# Side-chain replacements in an antibody Fv against a phage baseplate plug protein

The target was a phage baseplate plug family protein from Hyphomicrobiales. Its binding site spanned strands, loops and helices, with both charged and nonpolar side chains.

Target sequence: MQQILITDAPDQRLSVVMNGQRCTLRMRFNTLADRWFLDLAIDDAPIITGRKMVLNIDLLEPFDLGLGSLFLAAEVEGAQPGRFELPDGSVRLYHATPDEIAAA

Starting Fv: VH: QVQLVQSGAEVKKPGASVKVSCKASGYTFTSHRINWVRQATGQGLEWMGWIRPSSGKTGYAQKFQGRVTMTRNTSISTAYMELSSLRSEDTAVYYCARRTDDDDTNAYAYWGQGTTVTVSS VL: QSVLTQPPSVSAAPGQKVTISCSGSSSSSFFSFVSWYQQLPGTAPKLLIYDNNKRPSGIPDRFSGSKSGTSATLGITGLQTGDEADYYCGTPYPMNLHKMVFGGGTKLTVL

Folding the sequences together gives this model.
């Protein structure tokens, strides 16, 4: 399982390998909604647009992509995935491969 | 109203198989996983696995890997759990369950009425 | 062994308050979605609490949930004889959020 590190930018792109596939994550904070949104591309092909980033769910689950699980977890009790809680690590983004999920 | 209705009680001999059904209504069957949970007499709840009805993909608890098969028939909104090589320890009530309506939670809000399976010689 | 530990039984008189504990062994970052289920004799489990402290529609506010670290608590105030049941905590498994883990259950007796 890996932690995906978030910078203190309200709109950022990250390159990440998930289950052997080169992916691009874009995380955008929408101030009106007070919420982060996720976009995902696999090998530069857009797959997910505007996925609401909420705690303790598999953000990839509805899409059945075979990448494993991508999820947010609170490191600090009661923390929510707000504008600064992702950059400061109070809420962390994790990826687990299908093999890691099956072994758990 | 979301409703899960299960098949009736079964009595089986050791070594046999049992197939329990779970008919869903009140929602789009293919939009939510069906989970299976069992409870032996006087014991706690034990998660067995899930099926995603849209694809037929499954995930099983390690304890049941190799003995359990979960399937579905989307045309009649029905999920199935089959447990093979039955032993007396498999005597239990078997439940199907579904998560809350909000995809943002992992709690089971909807449960079938339960199916009693008795394994005796 | 169960990952979640509950006392096997608790008891209290009608009108009193009782708490039921649920202890996990995972770090607090992976023990953050606790649900509670009531099982009356001969019936299917019923969801009482989800997401640590939220009540589904139709559950009275005398049922409450809280979580601190790797411990969660179900609170029941104004105990009634109809509250006599088995109570289970549940949580998604670390790294496999589609797998549910249940505590061993607590039998509540209302004396």
């Amino acid at each position: 399982m890996q932690q995906i590190l978030i910078t203190d930018a309200p709109d950022q792109r990250l390159s990440v390998v998930m289950n052997g596939q080169r992916c691009t994550l874009r995380m955008r904070f929408n101030t009106l909604a007070d919420r982060w949104f996720l976009d995902l591309a696999i090998d530069d092909a857009p797959i997910i647009t505007g996925r609401k980033m909420v705690l303790n769910i598999d953000l990839l689950e509805p899409f059945d992509l075979g990448l494993g699980s991508l999820f947010l977890a609170a490191e600090v009790e009661g923390a929510q995935p707000g504008r600064f809680e992702l950059p400061d690590g109070s809420v962390r983004l994790y990826h687990a491969t299908p093999d890691e999920i099956a072994a758990a | 109203q979301v409703q899960l209705v299960q098949s009736g009680a079964e009595v089986k001999k050791p070594g046999a198989s049992v197939k329990v059904s779970c008919k869903a209504s009140g929602y789009t069957f293919t939009s939510h996983r069906i989970n299976w949970v069992r409870q032996a007499t006087g014991q706690g709840l034990e998660w067995m696995g899930w099926i995603r009805p849209s694809s037929g993909k499954t995930g099983y608890a390690q304890k049941f890997q190799g003995r359990v098969t979960m399937t579905r028939n989307t045309s009649i909104s029905t999920a199935y759990m089959e447990l093979s090589s039955l032993r007396s320890e498999d005597t239990a009530v078997y439940y199907c369950a579904r998560r809350t309506d909000d995809d943002d939670t992992n709690a089971y809000a909807y449960w079938g009425q339960g199916t009693t399976v008795t394994v005796s010689s | 062994q169960s990952v979640l530990t509950q006392p096997p039984s608790v008891s209290a008189a009608p009108g009193q308050k009782v708490t039921i504990s649920c202890s996990g062994s995972s770090s607090s970052s992976f023990f953050s979605f606790v649900s509670w289920y009531q099982q009356l004799p001969g019936t299917a489990p019923k969801l009482l609490i989800y997401d640590n402290n939220k009540r589904p529609s139709g559950i009275p506010d005398r049922f409450s949930g809280s979580k601190s670290g790797t411990s969660a608590t179900l609170g029941i105030t104004g105990l009634q004889t109809g509250d006599e049941a088995d109570y289970y905590c549940g949580t998604p498994y670390p790294m496999n959020l589609h797998k549910m883990v249940f505590g061993g259950g607590t039998k509540l007796t209302v004396l």

All structures and binding effects described here were predicted by computation, and none was measured experimentally. Each mutant was compared with the template, the best design up to that point. Residues were numbered sequentially along each chain.

## The hypervariable loops around target residues 55–64

In the model, binding after heavy-chain S55H and light-chain L97R moved downward, and the template was kept. In CDR-L3, L97 had rested against target N56, I57 and F71, whereas S55 in CDR-H2 had only grazed target D64. The mutant could not be placed reliably. A charge in that largely nonpolar patch was plausibly costly, although the histidine may have contributed.

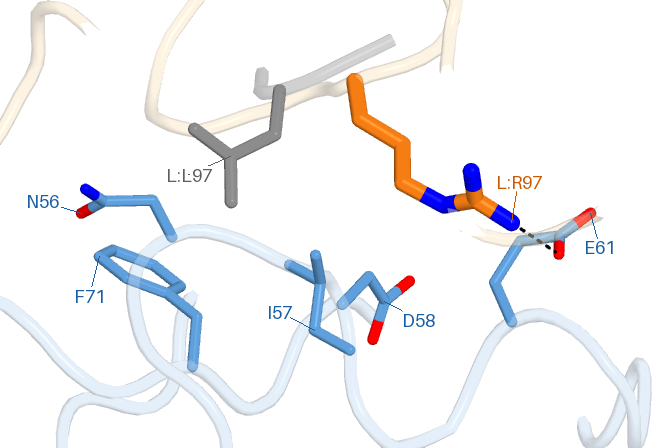
Light-chain L97R, with the old side chain gray, the new one orange, and target N56, I57, D58, E61 and F71 blue. In every panel, a dashed line is a polar contact in that particular model; a bond that most other predictions lack is treated as absent in the text.

Heavy-chain D103P with light-chain F33D was flagged by the model as a probably tighter binder and became the template. In CDR-L1, D33 gave up the phenylalanine's packing on target L55 and N56, while light-chain F30 and L97 gained packing on target A73 and D58, respectively. Heavy-chain position 103 remained marginal to the interface. Proline may have stiffened CDR-H3, but neither replacement could be credited alone.

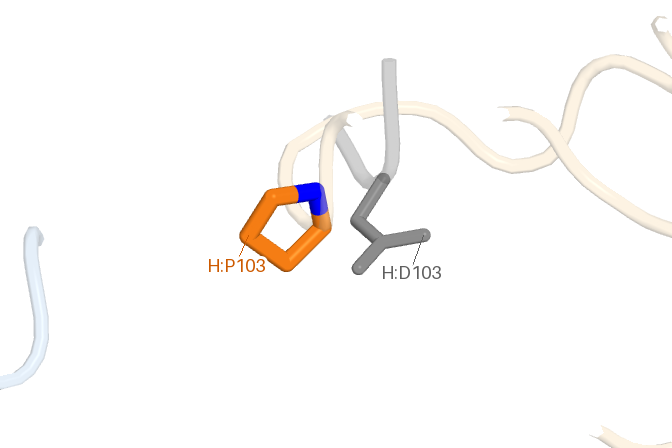
Heavy-chain D103P, with no target residue near enough to be drawn.

Put simply, light-chain F30V and H98R were predicted to make the Fv hold less tightly, and both were dropped. The smaller V30 lost the packing on target A73. R98 formed a salt bridge with target D58, but surrendered the histidine's hydrogen bond to it and its packing on target D58 and E61. Close fit may have mattered more than added charge.

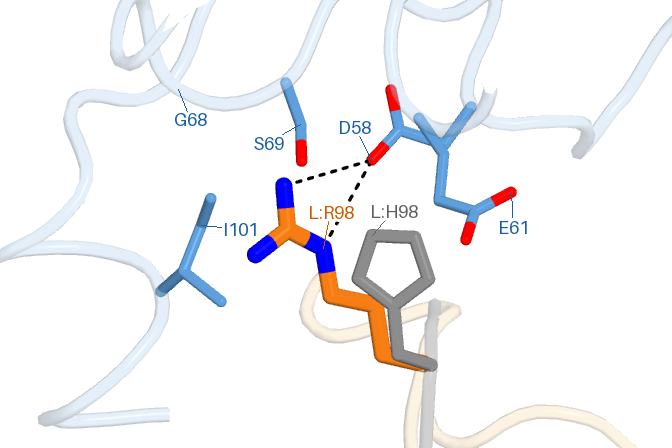
Light-chain H98R among target D58, E61, G68, S69 and I101.

Computed affinity after heavy-chain R99K and N106T fell below that of the template, which stood. Both lay in CDR-H3, where lysine did not reproduce the arginine's salt bridge with target E61, and threonine lost the asparagine's hydrogen bond to the target N56 backbone. Even these conservative replacements apparently lacked the necessary geometry.

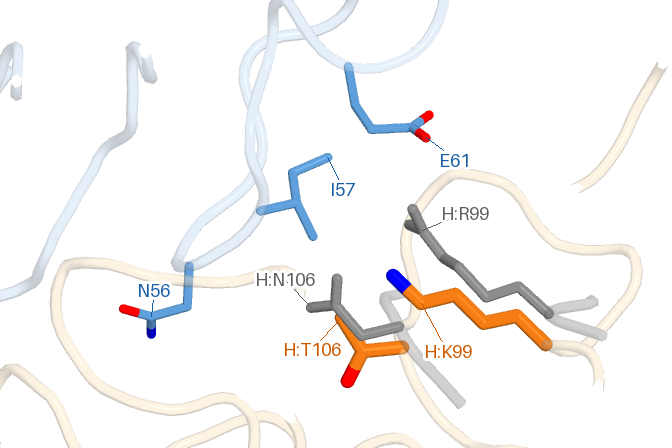
Heavy-chain N106T and R99K beside target N56, I57 and E61.

The mutant carrying heavy-chain R52L and light-chain P94A was predicted to bind more loosely and was set aside. In CDR-H2, R52 had formed salt bridges with target E61 and D64 and a hydrogen bond to the E61 backbone. Leucine, incapable of either interaction, kept only the packing on D64, and heavy-chain R33 stopped packing against E61. P94 had merely brushed target A104, though it may have shaped CDR-L3.

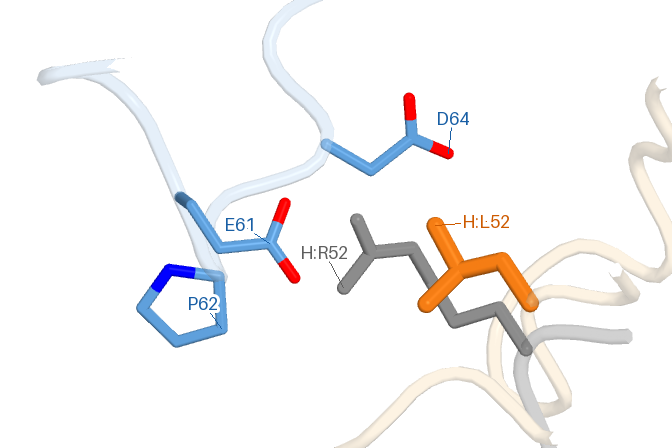
Heavy-chain R52L beside target E61, P62 and D64.

## The CDR-L1 rim and the charged heavy-chain contacts

With heavy-chain T105F and light-chain S29M, the Fv was expected to bind about as before, so the template was unchanged. Either side chain at heavy-chain 105 scarcely reached target I57. M29 exchanged the serine's hydrogen bonds to target E75 and the A74 backbone for packing on A73 and A74, while light-chain F30 and L97 lost their packing on target A73 and D58. Gains and losses may have cancelled.

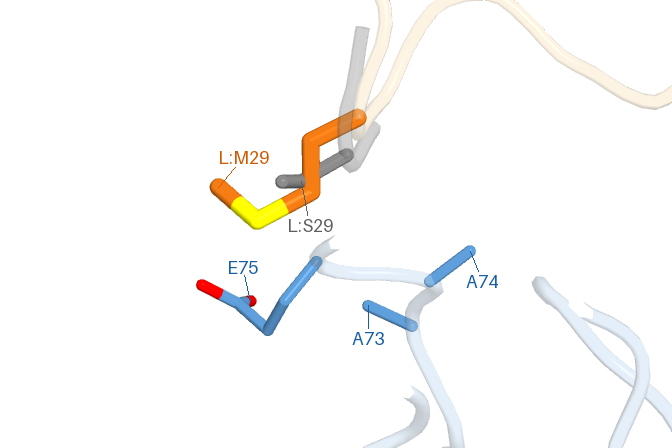
Light-chain S29M beside target A73, A74 and E75.

Modelled binding after heavy-chain R33H and R52H dropped steeply, and the mutant was discarded. In CDR-H1, H33 still lay against target E61, but a hydrogen bond replaced the salt bridge, and H52 made no lasting contact. Histidine, shorter than arginine and mostly neutral, seemed poorly suited to the acidic patch of target E61 and D64.

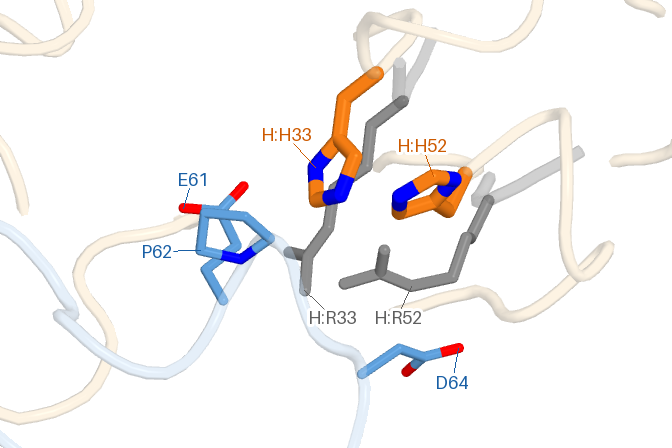
Heavy-chain R52H and R33H with target E61, P62 and D64.

Heavy-chain D104A with light-chain S32N registered in the predictions as probably looser than the template and was not retained. D104 had paired with target K52 and packed on target V54; alanine lost the salt bridge and only skimmed the surface. The bridge from heavy-chain R99 to target E61 also disappeared. Since N32 met target N56 as serine had, the missing carboxylate was the likelier cause.

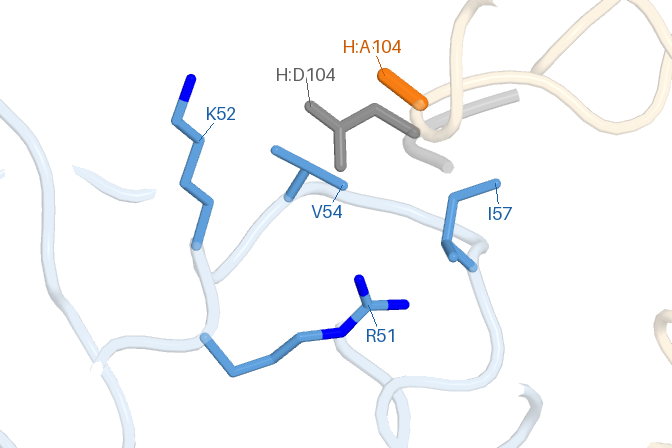
Heavy-chain D104A with target R51, K52, V54 and I57.

## CDR-L3 and the ends of the target chain

In short, heavy-chain K57N and light-chain M95I were predicted to tighten binding, and both were carried forward. Lysine and asparagine alike made only glancing contact with target D64. I95 kept the methionine's packing on target M1 and added target A104. The branched, less flexible side chain may have fitted better against the target's termini, although its effect was not isolated.

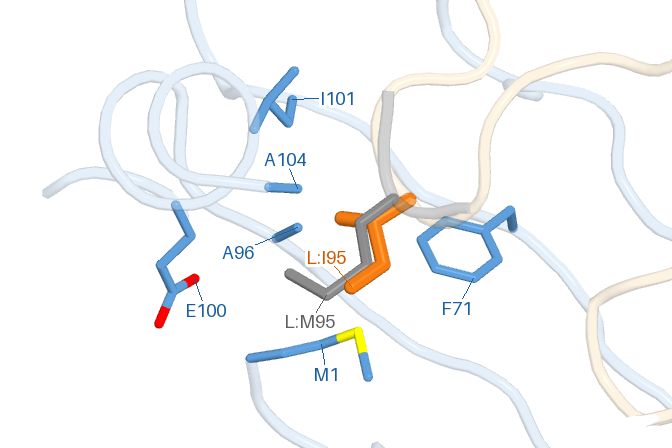
Light-chain M95I among target M1, F71, A96, E100, I101 and A104.

According to the model, binding after light-chain S28N and Y93V moved upward, giving a new template. Position 28 had no stable contact before or after, and V93 lost the tyrosine's packing on target A104. Light-chain N96 gained a hydrogen bond to the target I101 backbone, perhaps because a smaller residue let CDR-L3 settle. However, the heavy-chain R99 salt bridge was lost, as were the light-chain S29 bond to target A74 and F30 packing on target A73, so the contacts did not fully explain the gain.

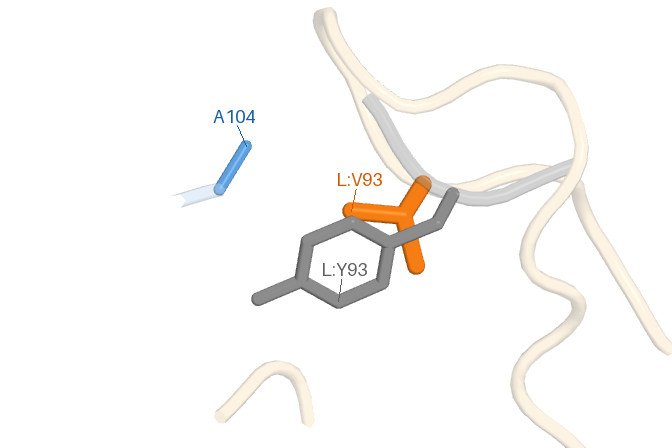
Light-chain Y93V beside target A104.

Heavy-chain D104I with light-chain I95T was flagged by the model as probably far looser and was rejected. In the template, D104 formed salt bridges with target R51 and K52, and I95 lay against target M1 and A104. No dependable structure emerged for the mutant. Removing an acid beside basic residues and placing a hydroxyl at a nonpolar contact could each have been harmful.

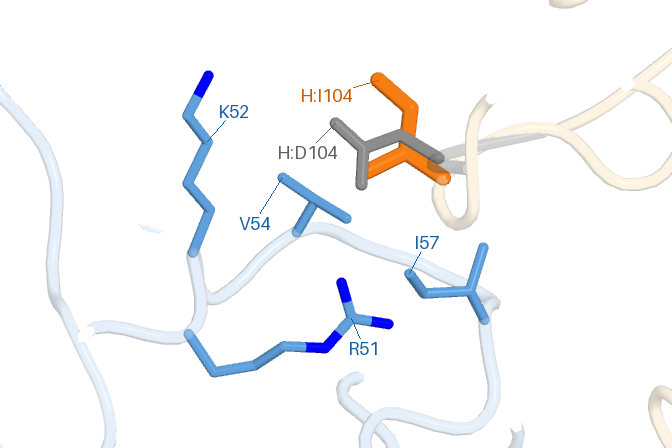
Heavy-chain D104I with target R51, K52, V54 and I57.

Stated plainly, light-chain D33Q and N96W made the modelled Fv hold much less tightly, and the template remained. Position 33 stayed peripheral. W96 lost the asparagine's hydrogen bond and packing at target I101, instead meeting target F71 and making a backbone hydrogen bond with target S69. The Fv shifted and formed some new contacts, but heavy-chain S55 and N106 lost their hydrogen bonds to target D64 and N56. The bulky indole may have forced this displacement.

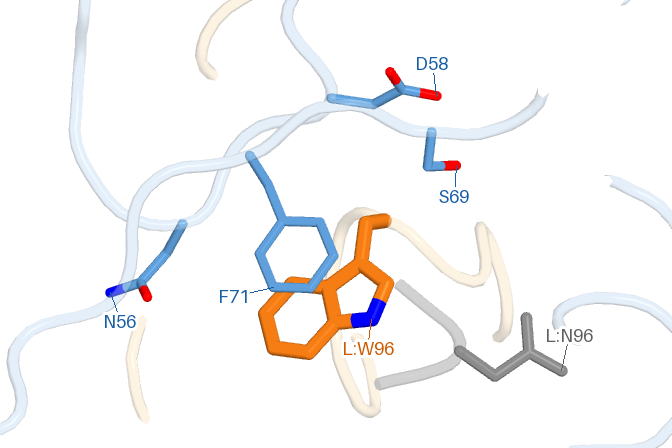
Light-chain N96W, with the old binder laid onto the new pose, near target N56, D58, S69 and F71.

## The loops facing target N56, E61 and D64

Predicted binding after heavy-chain R99Y and N106P declined sharply, and neither was kept. R99 had only brushed target I57 and E61 in this template, whereas N106 had bonded to the target N56 backbone; neither new residue held a contact. Heavy-chain D104 also exchanged its interactions with target K52 and V54 for packing on I57, suggesting that CDR-H3 had been distorted.

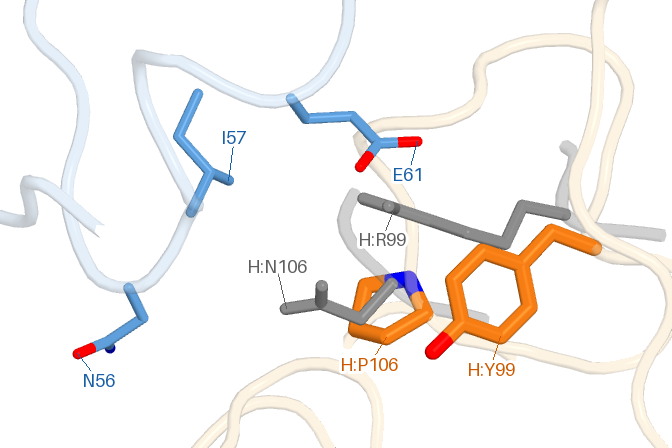
Heavy-chain N106P and R99Y beside target N56, I57 and E61.

Heavy-chain S55Y with light-chain S32K was predicted to bind far more weakly and was not adopted. Tyrosine replaced the serine's hydrogen bond to target D64 with packing, and heavy-chain R52 lost its salt bridge there, possibly through crowding. K32 still lay against target N56, though its charge may have been unwelcome. New packing of light-chain I95 on target I101 did not compensate.

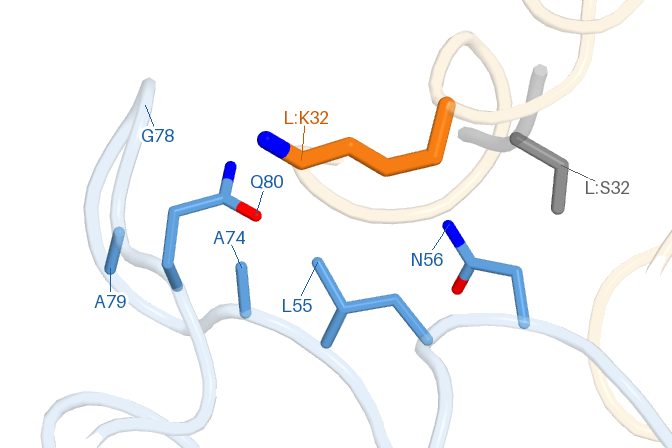
Light-chain S32K among target L55, N56, A74, G78, A79 and Q80.

Simply put, heavy-chain R33Y and N106A were expected to loosen binding greatly, and the template stood. R33 had packed against target E61 and formed a salt bridge with it, and N106 had bonded to the target N56 backbone. The mutant's placement was uncertain, but tyrosine lacked the charge and alanine the amide that those interactions used.

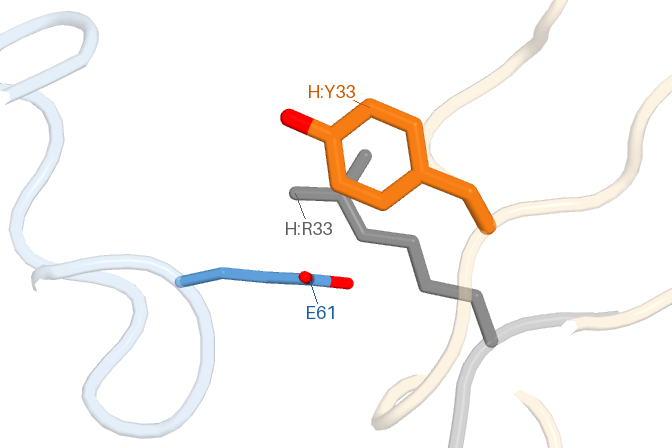
Heavy-chain R33Y beside target E61.

## The interface as a whole

The best design combined heavy-chain K57N and D103P with light-chain S28N, F33D, Y93V and M95I. It was predicted to bind far better than the starting Fv, through a confidently modelled interface.

Final Fv: VH: QVQLVQSGAEVKKPGASVKVSCKASGYTFTSHRINWVRQATGQGLEWMGWIRPSSGNTGYAQKFQGRVTMTRNTSISTAYMELSSLRSEDTAVYYCARRTDDPDTNAYAYWGQGTTVTVSS VL: QSVLTQPPSVSAAPGQKVTISCSGSSSNSFFSDVSWYQQLPGTAPKLLIYDNNKRPSGIPDRFSGSKSGTSATLGITGLQTGDEADYYCGTPVPINLHKMVFGGGTKLTVL

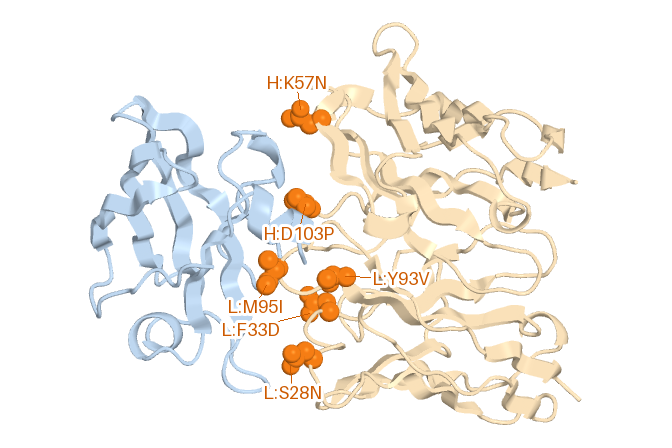
The final complex, with the target pale blue, the binder pale orange, and side chains differing from the start as orange spheres.

Because replacements came in pairs, preferences at single positions remained inferences. On the heavy chain, the predictions favored arginines at 33 and 52 and a small hydrogen-bonding residue at 55 against the target's E61–D64 patch, an acid at 104 facing target R51 and K52, and asparagine at 106 for the target N56 backbone. On the light chain, they favored isoleucine at 95 against target M1 and A104, asparagine at 96 for the target I101 backbone, leucine at 97 on target I57 and F71, and histidine at 98 beside target D58. They disfavored removing those heavy-chain charges or the amide at heavy-chain 106, making the nonpolar CDR-L3 contacts polar, and placing large aromatic rings at heavy-chain 55 or light-chain 96.